# Minibinder mutations against a Hyphomicrobiales PH domain-containing protein

Target sequence, possibly a single domain of the protein: MASIQEAPSKLVLKAGSTTLTFDKDSGKAILQQKMLLWNKKPVEFPLSEIDDIAVKSDVDGMSGAPIHHSVMHRRNGEITVLTTEEAKDAAETVKKLRGFVGLQS

Starting minibinder, 81 residues: SEMLEDKEEMYKGAFNALKKAKSLDDLRMVFKAVIIDERQLGIPPTALELFAFKHPSDEYRKIFMAIFKKKIESLAKELAQ

Predicted structure:
């Protein structure tokens, strides 16, 4: 279940083991993900690196059901911030993230 | 780049877990953890992983787990180079 806490200059998304923070005062994003097989260090990058935020839909390899990802597109590569079976949740997350960082709808 | 680095760390972690595995259940748990971590990163699973989940026969699962262990060991060695 995803949750977003939003203030004028800061947004925090929590989804599963992922925490994404956007901070307009520092101009930075911080991504923290807890993995099962390894310790992934937090990734910090400028908000200006975000070219787009969109939904990417696939078929879940474990269940065969549709699966939806909320994805940030950057010059350095994609970051998946939410994976859900509920298309509405992926789309709403994308809408809120886009609105916060100022991407046109 | 970032995705390649994440894949390297994930498969190193899987290899380390396989080194500790002492049973088919342990191998199954490593397999499930790889699938979960891949899903978290948005990486599509391989056809071999999909085969293992969909096939009902324990005999096929044994064959898959042997191949999977070998694959993970090979990938971990290659990426650690």
């Amino acid at each position: 279940m995803a949750s977003i806490q939003e203030a004028p200059s800061k947004l925090v998304l929590k989804a599963g083991s992922t925490t994404l923070t956007f901070d307009k005062d520092s101009g930075k994003a911080i991504l923290q993900q807890k993995m099962l097989l390894w310790n992934k260090k937090p990734v910090e990058f400028p908000l200006s690196e975000i070219d787009d935020i969109a939904v990417k839909s696939d078929v879940d390899g474990m269940s065969g059901a549709p699966i939806h990802h909320s994805v940030m597109h950057r010059r350095n590569g994609e970051i998946t911030v939410l994976t859900t079976e509920e298309a509405k949740d992926a789309a709403e997350t994308v809408k809120k993230l886009r609105g916060f960082v100022g991407l046109q709808s | 780049s970032e995705m390649l680095e994440d894949k390297e760390e994930m498969y190193k972690g899987a290899f380390n877990a396989l080194k500790k595995a002492k049973s088919l259940d342990d191998l199954r748990m490593v397999f499930k953890a790889v699938i979960i971590d891949e899903r978290q990163l948005g990486i599509p699973p391989t056809a071999l992983e999909l085969f293992a989940f969909k096939h009902p026969s324990d005999e096929y699962r044994k064959i898959f787990m042997a191949i999977f262990k070998k694959k993970i060991e090979s990938l971990a060695k290659e990426l650690a180079q």

The site spans several strands and loops of the target, including a hydrophobic stretch from Met35 to Trp38 and a loop carrying Gly61 and Met62. The binder's first helix lies against target Trp38, its second reaches both loops, and its third meets target Gly61 and Met62.

All structures and binding effects here are computed, not measured, and may be mistaken. Mutations are always in the binder, and each candidate is compared with the baseline, the best design so far.

## 1. Pro45→Val

The model suggests that Pro45→Val leaves affinity about where it was. This loop proline has no steady target contact, and valine only grazes target Asp60, Gly61 and Met62. Binder Leu50 gains packing against target Met62, to no clear benefit. The starting design remains the baseline.

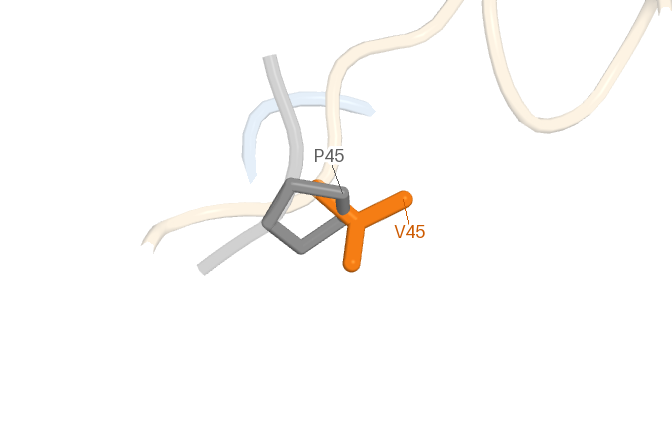
Pro45→Val, with the old binder laid onto the new pose (old side chain gray, new orange); target residues, blue in other close-ups, are too distant to draw. Only one of the repeated predictions is pictured each time, with dashes for its possible hydrogen bonds; only those that persist from model to model count as bonds in the text.

## 2. Gln40→Ile

In our computational screen, Gln40→Ile is predicted to strengthen binding. The helix 2 glutamine hydrogen-bonds to target Ser17 and Thr18 and rests against Met35. Isoleucine gives up those bonds, packs against target Gln33 and Met35, and forms a backbone hydrogen bond to that Gln33. Binder Ala14 also gains contact with target Leu37. A branched hydrophobic side chain probably suits the methionine's surroundings better. This candidate becomes the baseline.

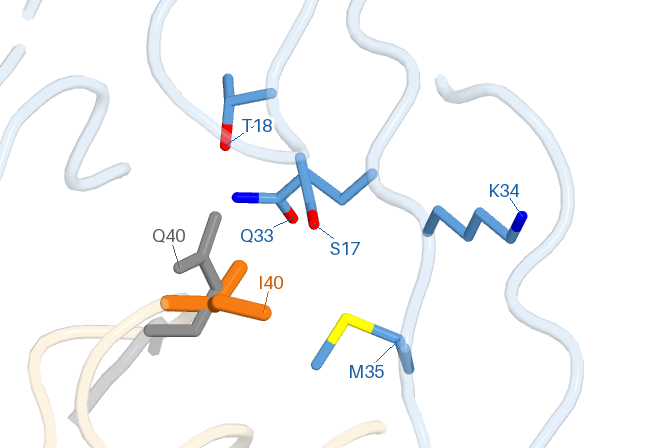
Gln40→Ile beside target Ser17, Thr18, Gln33 and Met35.

## 3. Asp37→Asn + Leu41→Met

With Asp37→Asn + Leu41→Met present, the binder's hold is expected to loosen sharply. In helix 2, Asp37 hydrogen-bonds to the backbone of target Leu36 and Leu37, while Leu41 lies against target Met35. The candidate cannot be placed reliably, so its contacts are unknown. Neutral asparagine may be a poorer partner for backbone NH groups, but either mutation could be responsible. Neither is kept.

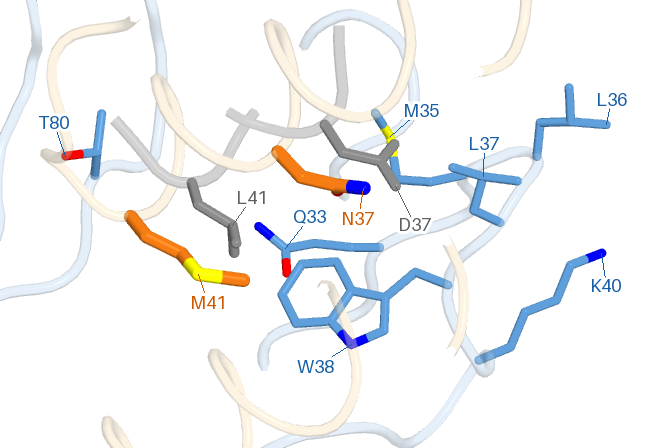
Asp37→Asn + Leu41→Met with target Met35, Leu36, Leu37 and their neighbors.

## 4. Gly42→Met

The model suggests that Gly42→Met leaves affinity far lower. The loop glycine sits at the edge of contact with target His69 and Thr80. Methionine packs against that histidine, but binder Arg39 loses its backbone hydrogen bond to target Thr83, and binder Ala14 leaves target Leu37. The added bulk may displace the binder, and Gly42 stays.

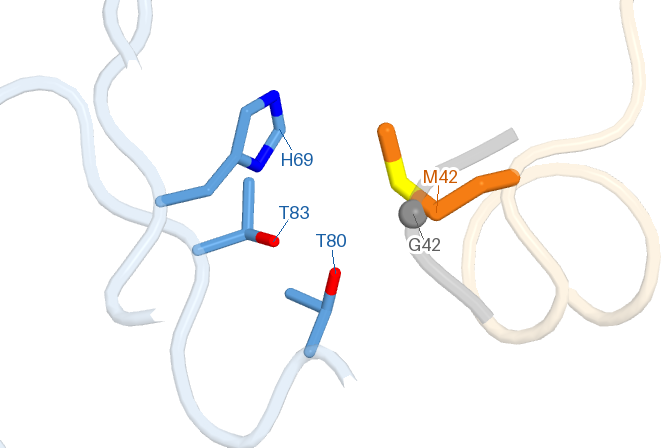
Gly42→Met near target His69, Thr80 and Thr83.

## 5. Met10→Ser

Our screen predicts that Met10→Ser greatly weakens binding. The helix 1 methionine lies against target Trp38, and the serine candidate has no dependable modelled position. A short polar side chain probably cannot cover the indole ring as methionine does. The baseline keeps Met10.

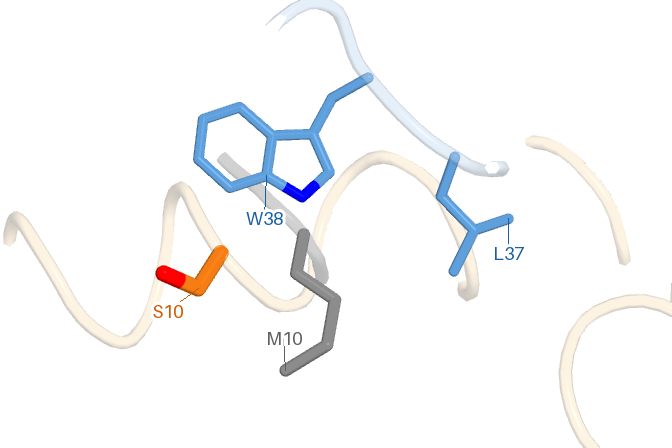
Met10→Ser laid onto the earlier design's pose, with target Leu37 and Trp38.

## 6. Leu41→Tyr

Once Leu41→Tyr is in place, the predicted hold is much looser. Both side chains contact target Met35, but with tyrosine, binder Ala14 and Asp37 lose their packing against target Leu37. The backbone bond from binder Arg39 to target Thr83 also goes. The larger ring may shift helix 2, and it is not adopted.

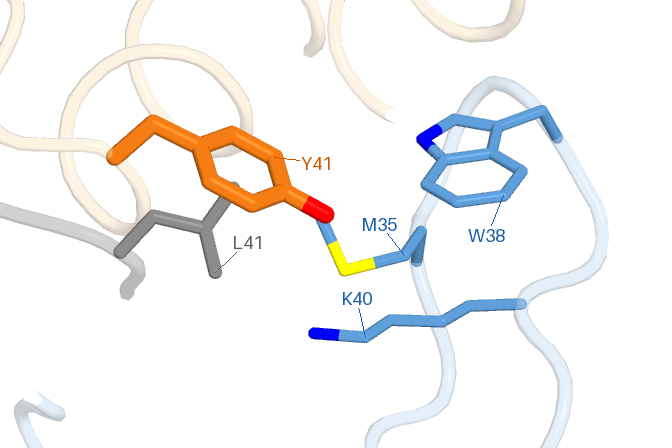
Leu41→Tyr with target Met35, Trp38 and Lys40, the old binder laid onto the new pose.

## 7. Pro45→Val + Ala47→Pro

The model suggests that Pro45→Val + Ala47→Pro raises affinity. Valine settles against target Gly61, which Pro45 only brushes. Position 47, in helix 3, has no steady contact before or after, and binder Ala14 loses target Leu37. Valine alone made little difference on the starting design, so the new proline may help by shaping the turn into helix 3, though it is not tested alone. Both mutations enter the baseline.

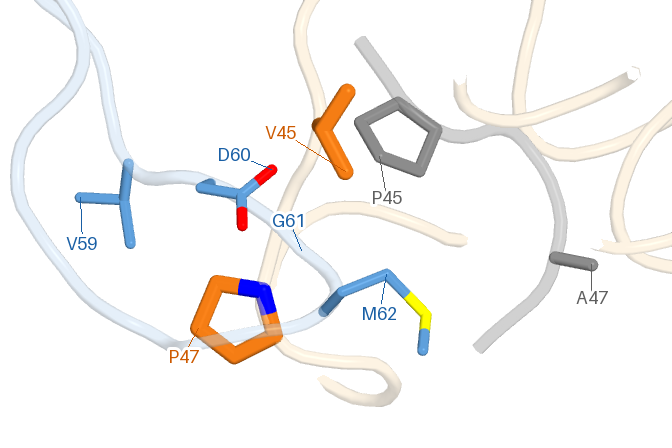
Pro45→Val + Ala47→Pro beside target Val59, Asp60, Gly61 and Met62.

## 8. Met10→Tyr + Val34→Phe

In our screen, Met10→Tyr + Val34→Phe is predicted to weaken binding severely. Position 10 still meets target Leu37 and Trp38, and position 34, in helix 2, still meets that leucine. However, binder Glu2 loses its hydrogen bond to target Asn76, and binder Asp6 its packing against target Lys40. Two aromatic rings may crowd the patch and move helix 1. Both are dropped.

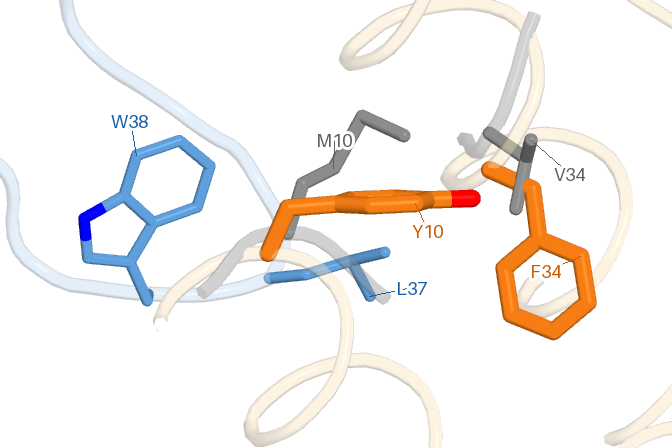
Met10→Tyr + Val34→Phe with target Leu37 and Trp38.

## 9. Asp26→Glu + Leu50→Ala

Provided Asp26→Glu + Leu50→Ala is present, the hold is expected to tighten greatly. Position 26, in helix 2, has no steady target contact in either form. In helix 3, Ala50 packs against target Met62, where the baseline's leucine has no stable partner. Binder Phe53 also meets that methionine, binder Pro44 meets target Asp58, and the backbone of binder Leu41 bonds to target Thr80. The smaller alanine may let helix 3 settle closer, although the mutations are not tested separately. Both are carried forward.

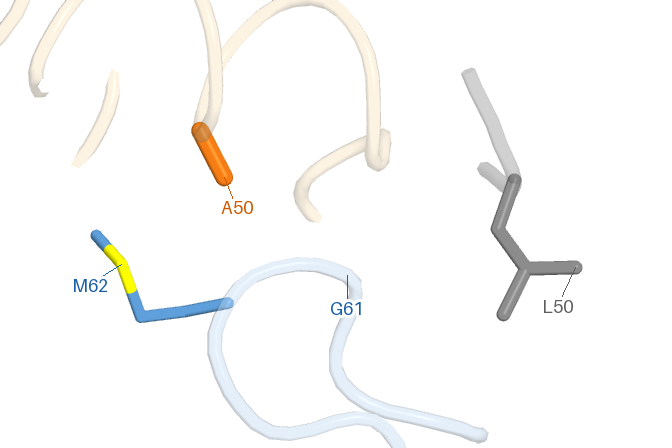
Leu50→Ala with target Gly61 and Met62, the old binder laid onto the new pose.

## 10. Asp37→Gly + Val45→Ile

The model suggests that Asp37→Gly + Val45→Ile leaves affinity much lower. Glycine loses aspartate's bonds to the backbone of target Leu36 and Leu37, and isoleucine loses valine's backbone bond with target Gly61. Binder Glu2 also parts from target Arg74 and Asn76. New contacts with target Trp38 and Met62 apparently fail to compensate, and the baseline stands.

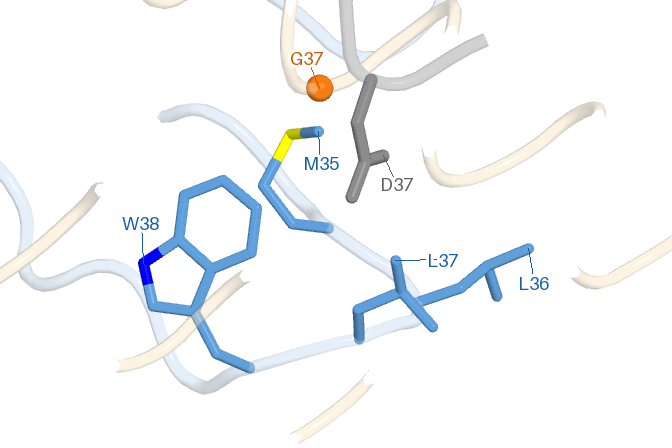
Asp37→Gly beside target Met35, Leu36, Leu37 and Trp38.

## 11. Ile36→Met + Pro47→Ile

Our screen predicts far weaker binding for Ile36→Met + Pro47→Ile. In helix 2, methionine keeps isoleucine's contact with target Leu36. Pro47 rests against target Gly61 in this baseline, whereas Ile47 has no steady partner. Binder Val45 loses its bond to that glycine, and binder Ala50 leaves target Met62. These losses hint at the proline's importance without isolating it. Neither mutation is retained.

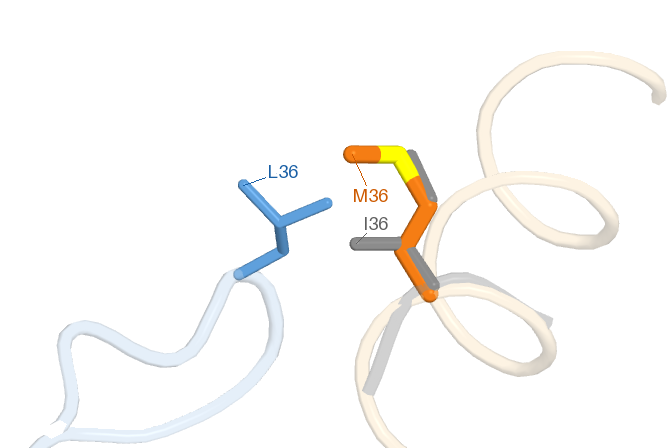
Ile36→Met next to target Leu36.

## 12. Ile35→Leu + Arg39→Asn

With Ile35→Leu + Arg39→Asn in helix 2, the hold is expected to loosen. Ile35 packs against target Met62, which leucine only skims. Asparagine preserves arginine's packing and backbone bond with target Thr83, but lacks the charge for its salt bridge to target Asp60. Either loss could explain the decline, and the pair is set aside.

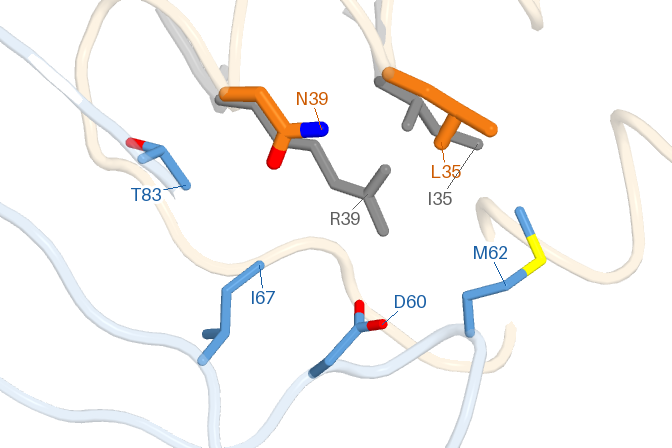
Ile35→Leu + Arg39→Asn with target Asp60, Met62, Ile67 and Thr83.

## 13. Gly42→His

The model suggests that Gly42→His lowers affinity steeply. Where glycine makes only glancing contacts, histidine hydrogen-bonds to target Thr83 and the backbone of Thr80. Binder Arg39 and Leu41 lose their own backbone bonds to these threonines. As with methionine, a large side chain here seems to gain contacts at its neighbors' expense. Glycine is retained.

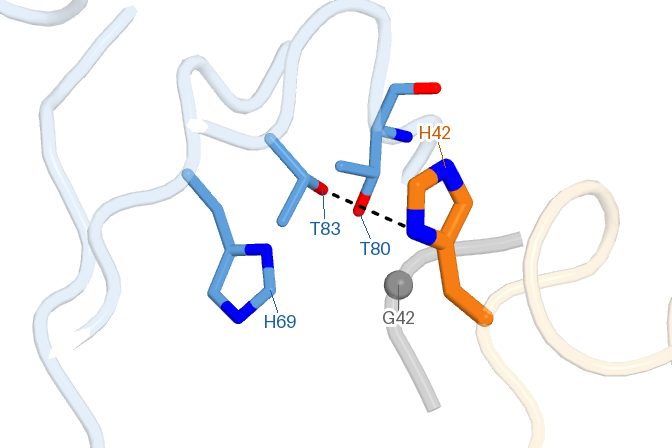
Gly42→His near target His69, Thr80 and Thr83.

## 14. Ala14→Trp + Arg39→Gln

In our screen, Ala14→Trp + Arg39→Gln is predicted to weaken binding greatly. In helix 1, tryptophan presses against target Leu37, which alanine hardly reaches, but binder Val34 and Asp37 lose their packing there. Glutamine gives up the salt bridge to target Asp60 and the backbone bond to target Thr83. Crowding and lost charge may both contribute. The baseline is unchanged.

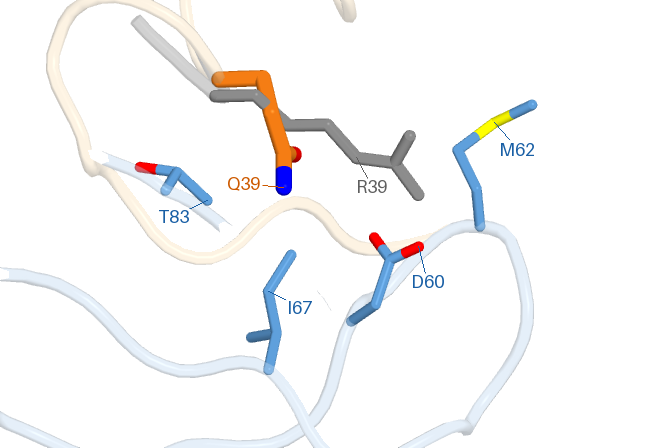
Arg39→Gln with target Asp60, Met62, Ile67 and Thr83.

## 15. Asp37→Ser

When Asp37→Ser is present, the predicted hold is far looser. Aspartate nestles against target Met35, Leu36 and Leu37, while the serine candidate yields no trustworthy arrangement. Serine can form hydrogen bonds, but probably lacks the reach and charge to engage this loop's backbone. Asp37 stays.

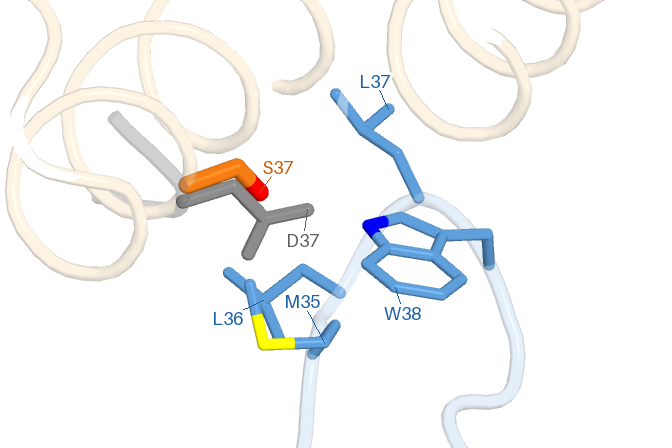
Asp37→Ser laid onto the earlier design's pose, with target Met35 through Trp38.

## 16. Asp37→Val

The model suggests that Asp37→Val leaves affinity far below the baseline's. Its placement is too uncertain to assign contacts. Although the target loop has hydrophobic side chains, its backbone appears to need a hydrogen-bond acceptor, which valine's side chain lacks. The mutation is discarded.

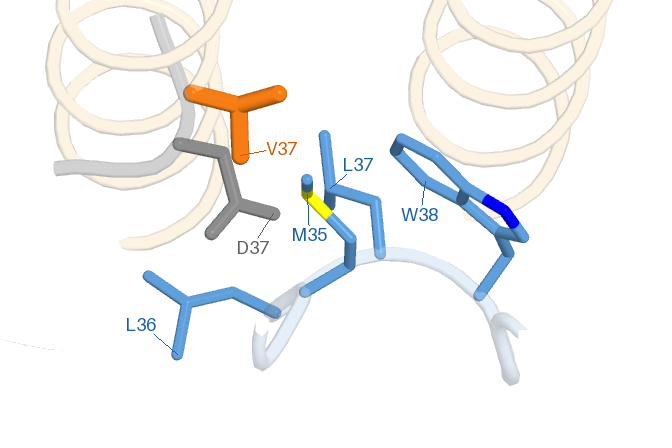
Asp37→Val beside target Met35, Leu36, Leu37 and Trp38.

## 17. Thr46→Ser + Ala50→Arg

Our screen predicts much weaker binding for Thr46→Ser + Ala50→Arg. Serine loses the loop threonine's faint contact with target Gly61, while arginine, like alanine, meets target Met62. Binder Leu41, Pro44 and Val45 lose their links to target Thr80, Asp58 and Gly61, respectively. Arginine's bulk may push the loop away, though serine could contribute. Neither is kept.

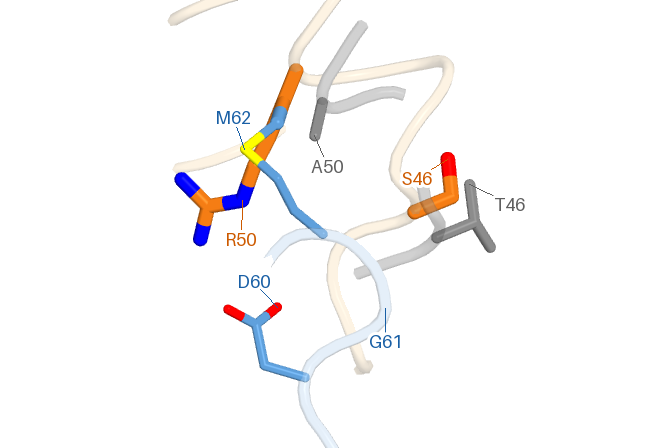
Thr46→Ser + Ala50→Arg with target Asp60, Gly61 and Met62.

## What the target wants from a binder

The best design is candidate 9, carrying Asp26→Glu + Gln40→Ile + Pro45→Val + Ala47→Pro + Leu50→Ala. Its interface is modelled with confidence, and its predicted binding is far stronger than the starting design's.

Final sequence: SEMLEDKEEMYKGAFNALKKAKSLDELRMVFKAVIIDERILGIPVTPLEAFAFKHPSDEYRKIFMAIFKKKIESLAKELAQ

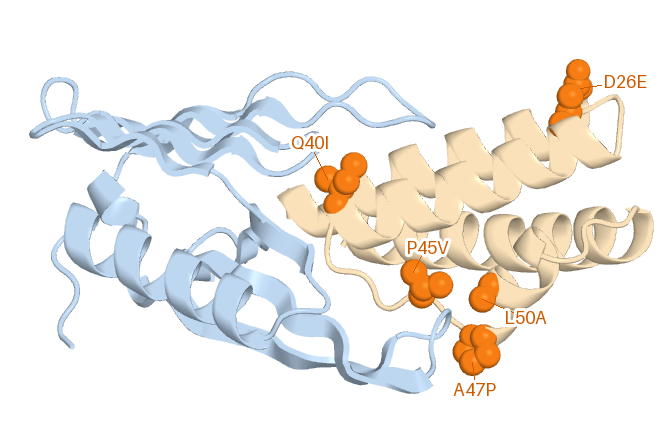
The final complex, with the target pale blue, the binder pale orange and side chains that differ from the start as orange spheres.

The predictions favor a binder with aspartate at 37, bonded to the backbone of target Leu36 and Leu37. Around it they favor medium-sized hydrophobic side chains: Met10 against target Trp38, and Ile40 and Leu41 against target Met35. At the target's Asp60 to Met62 stretch, paired mutations support the binder's positively charged Arg39, branched Ile35, Val45 together with Pro47, and small Ala50. Binder Glu2 and Asp6 add salt bridges to target Arg74 and Lys40, though neither is varied.

The predictions argue against replacing binder Asp37, putting a small polar residue at 10, or adding bulk at 41 or 42. Paired mutations also caution against large rings at 10, 14 and 34. In these models, a new contact is seldom worth disturbing the hydrogen bonds around it.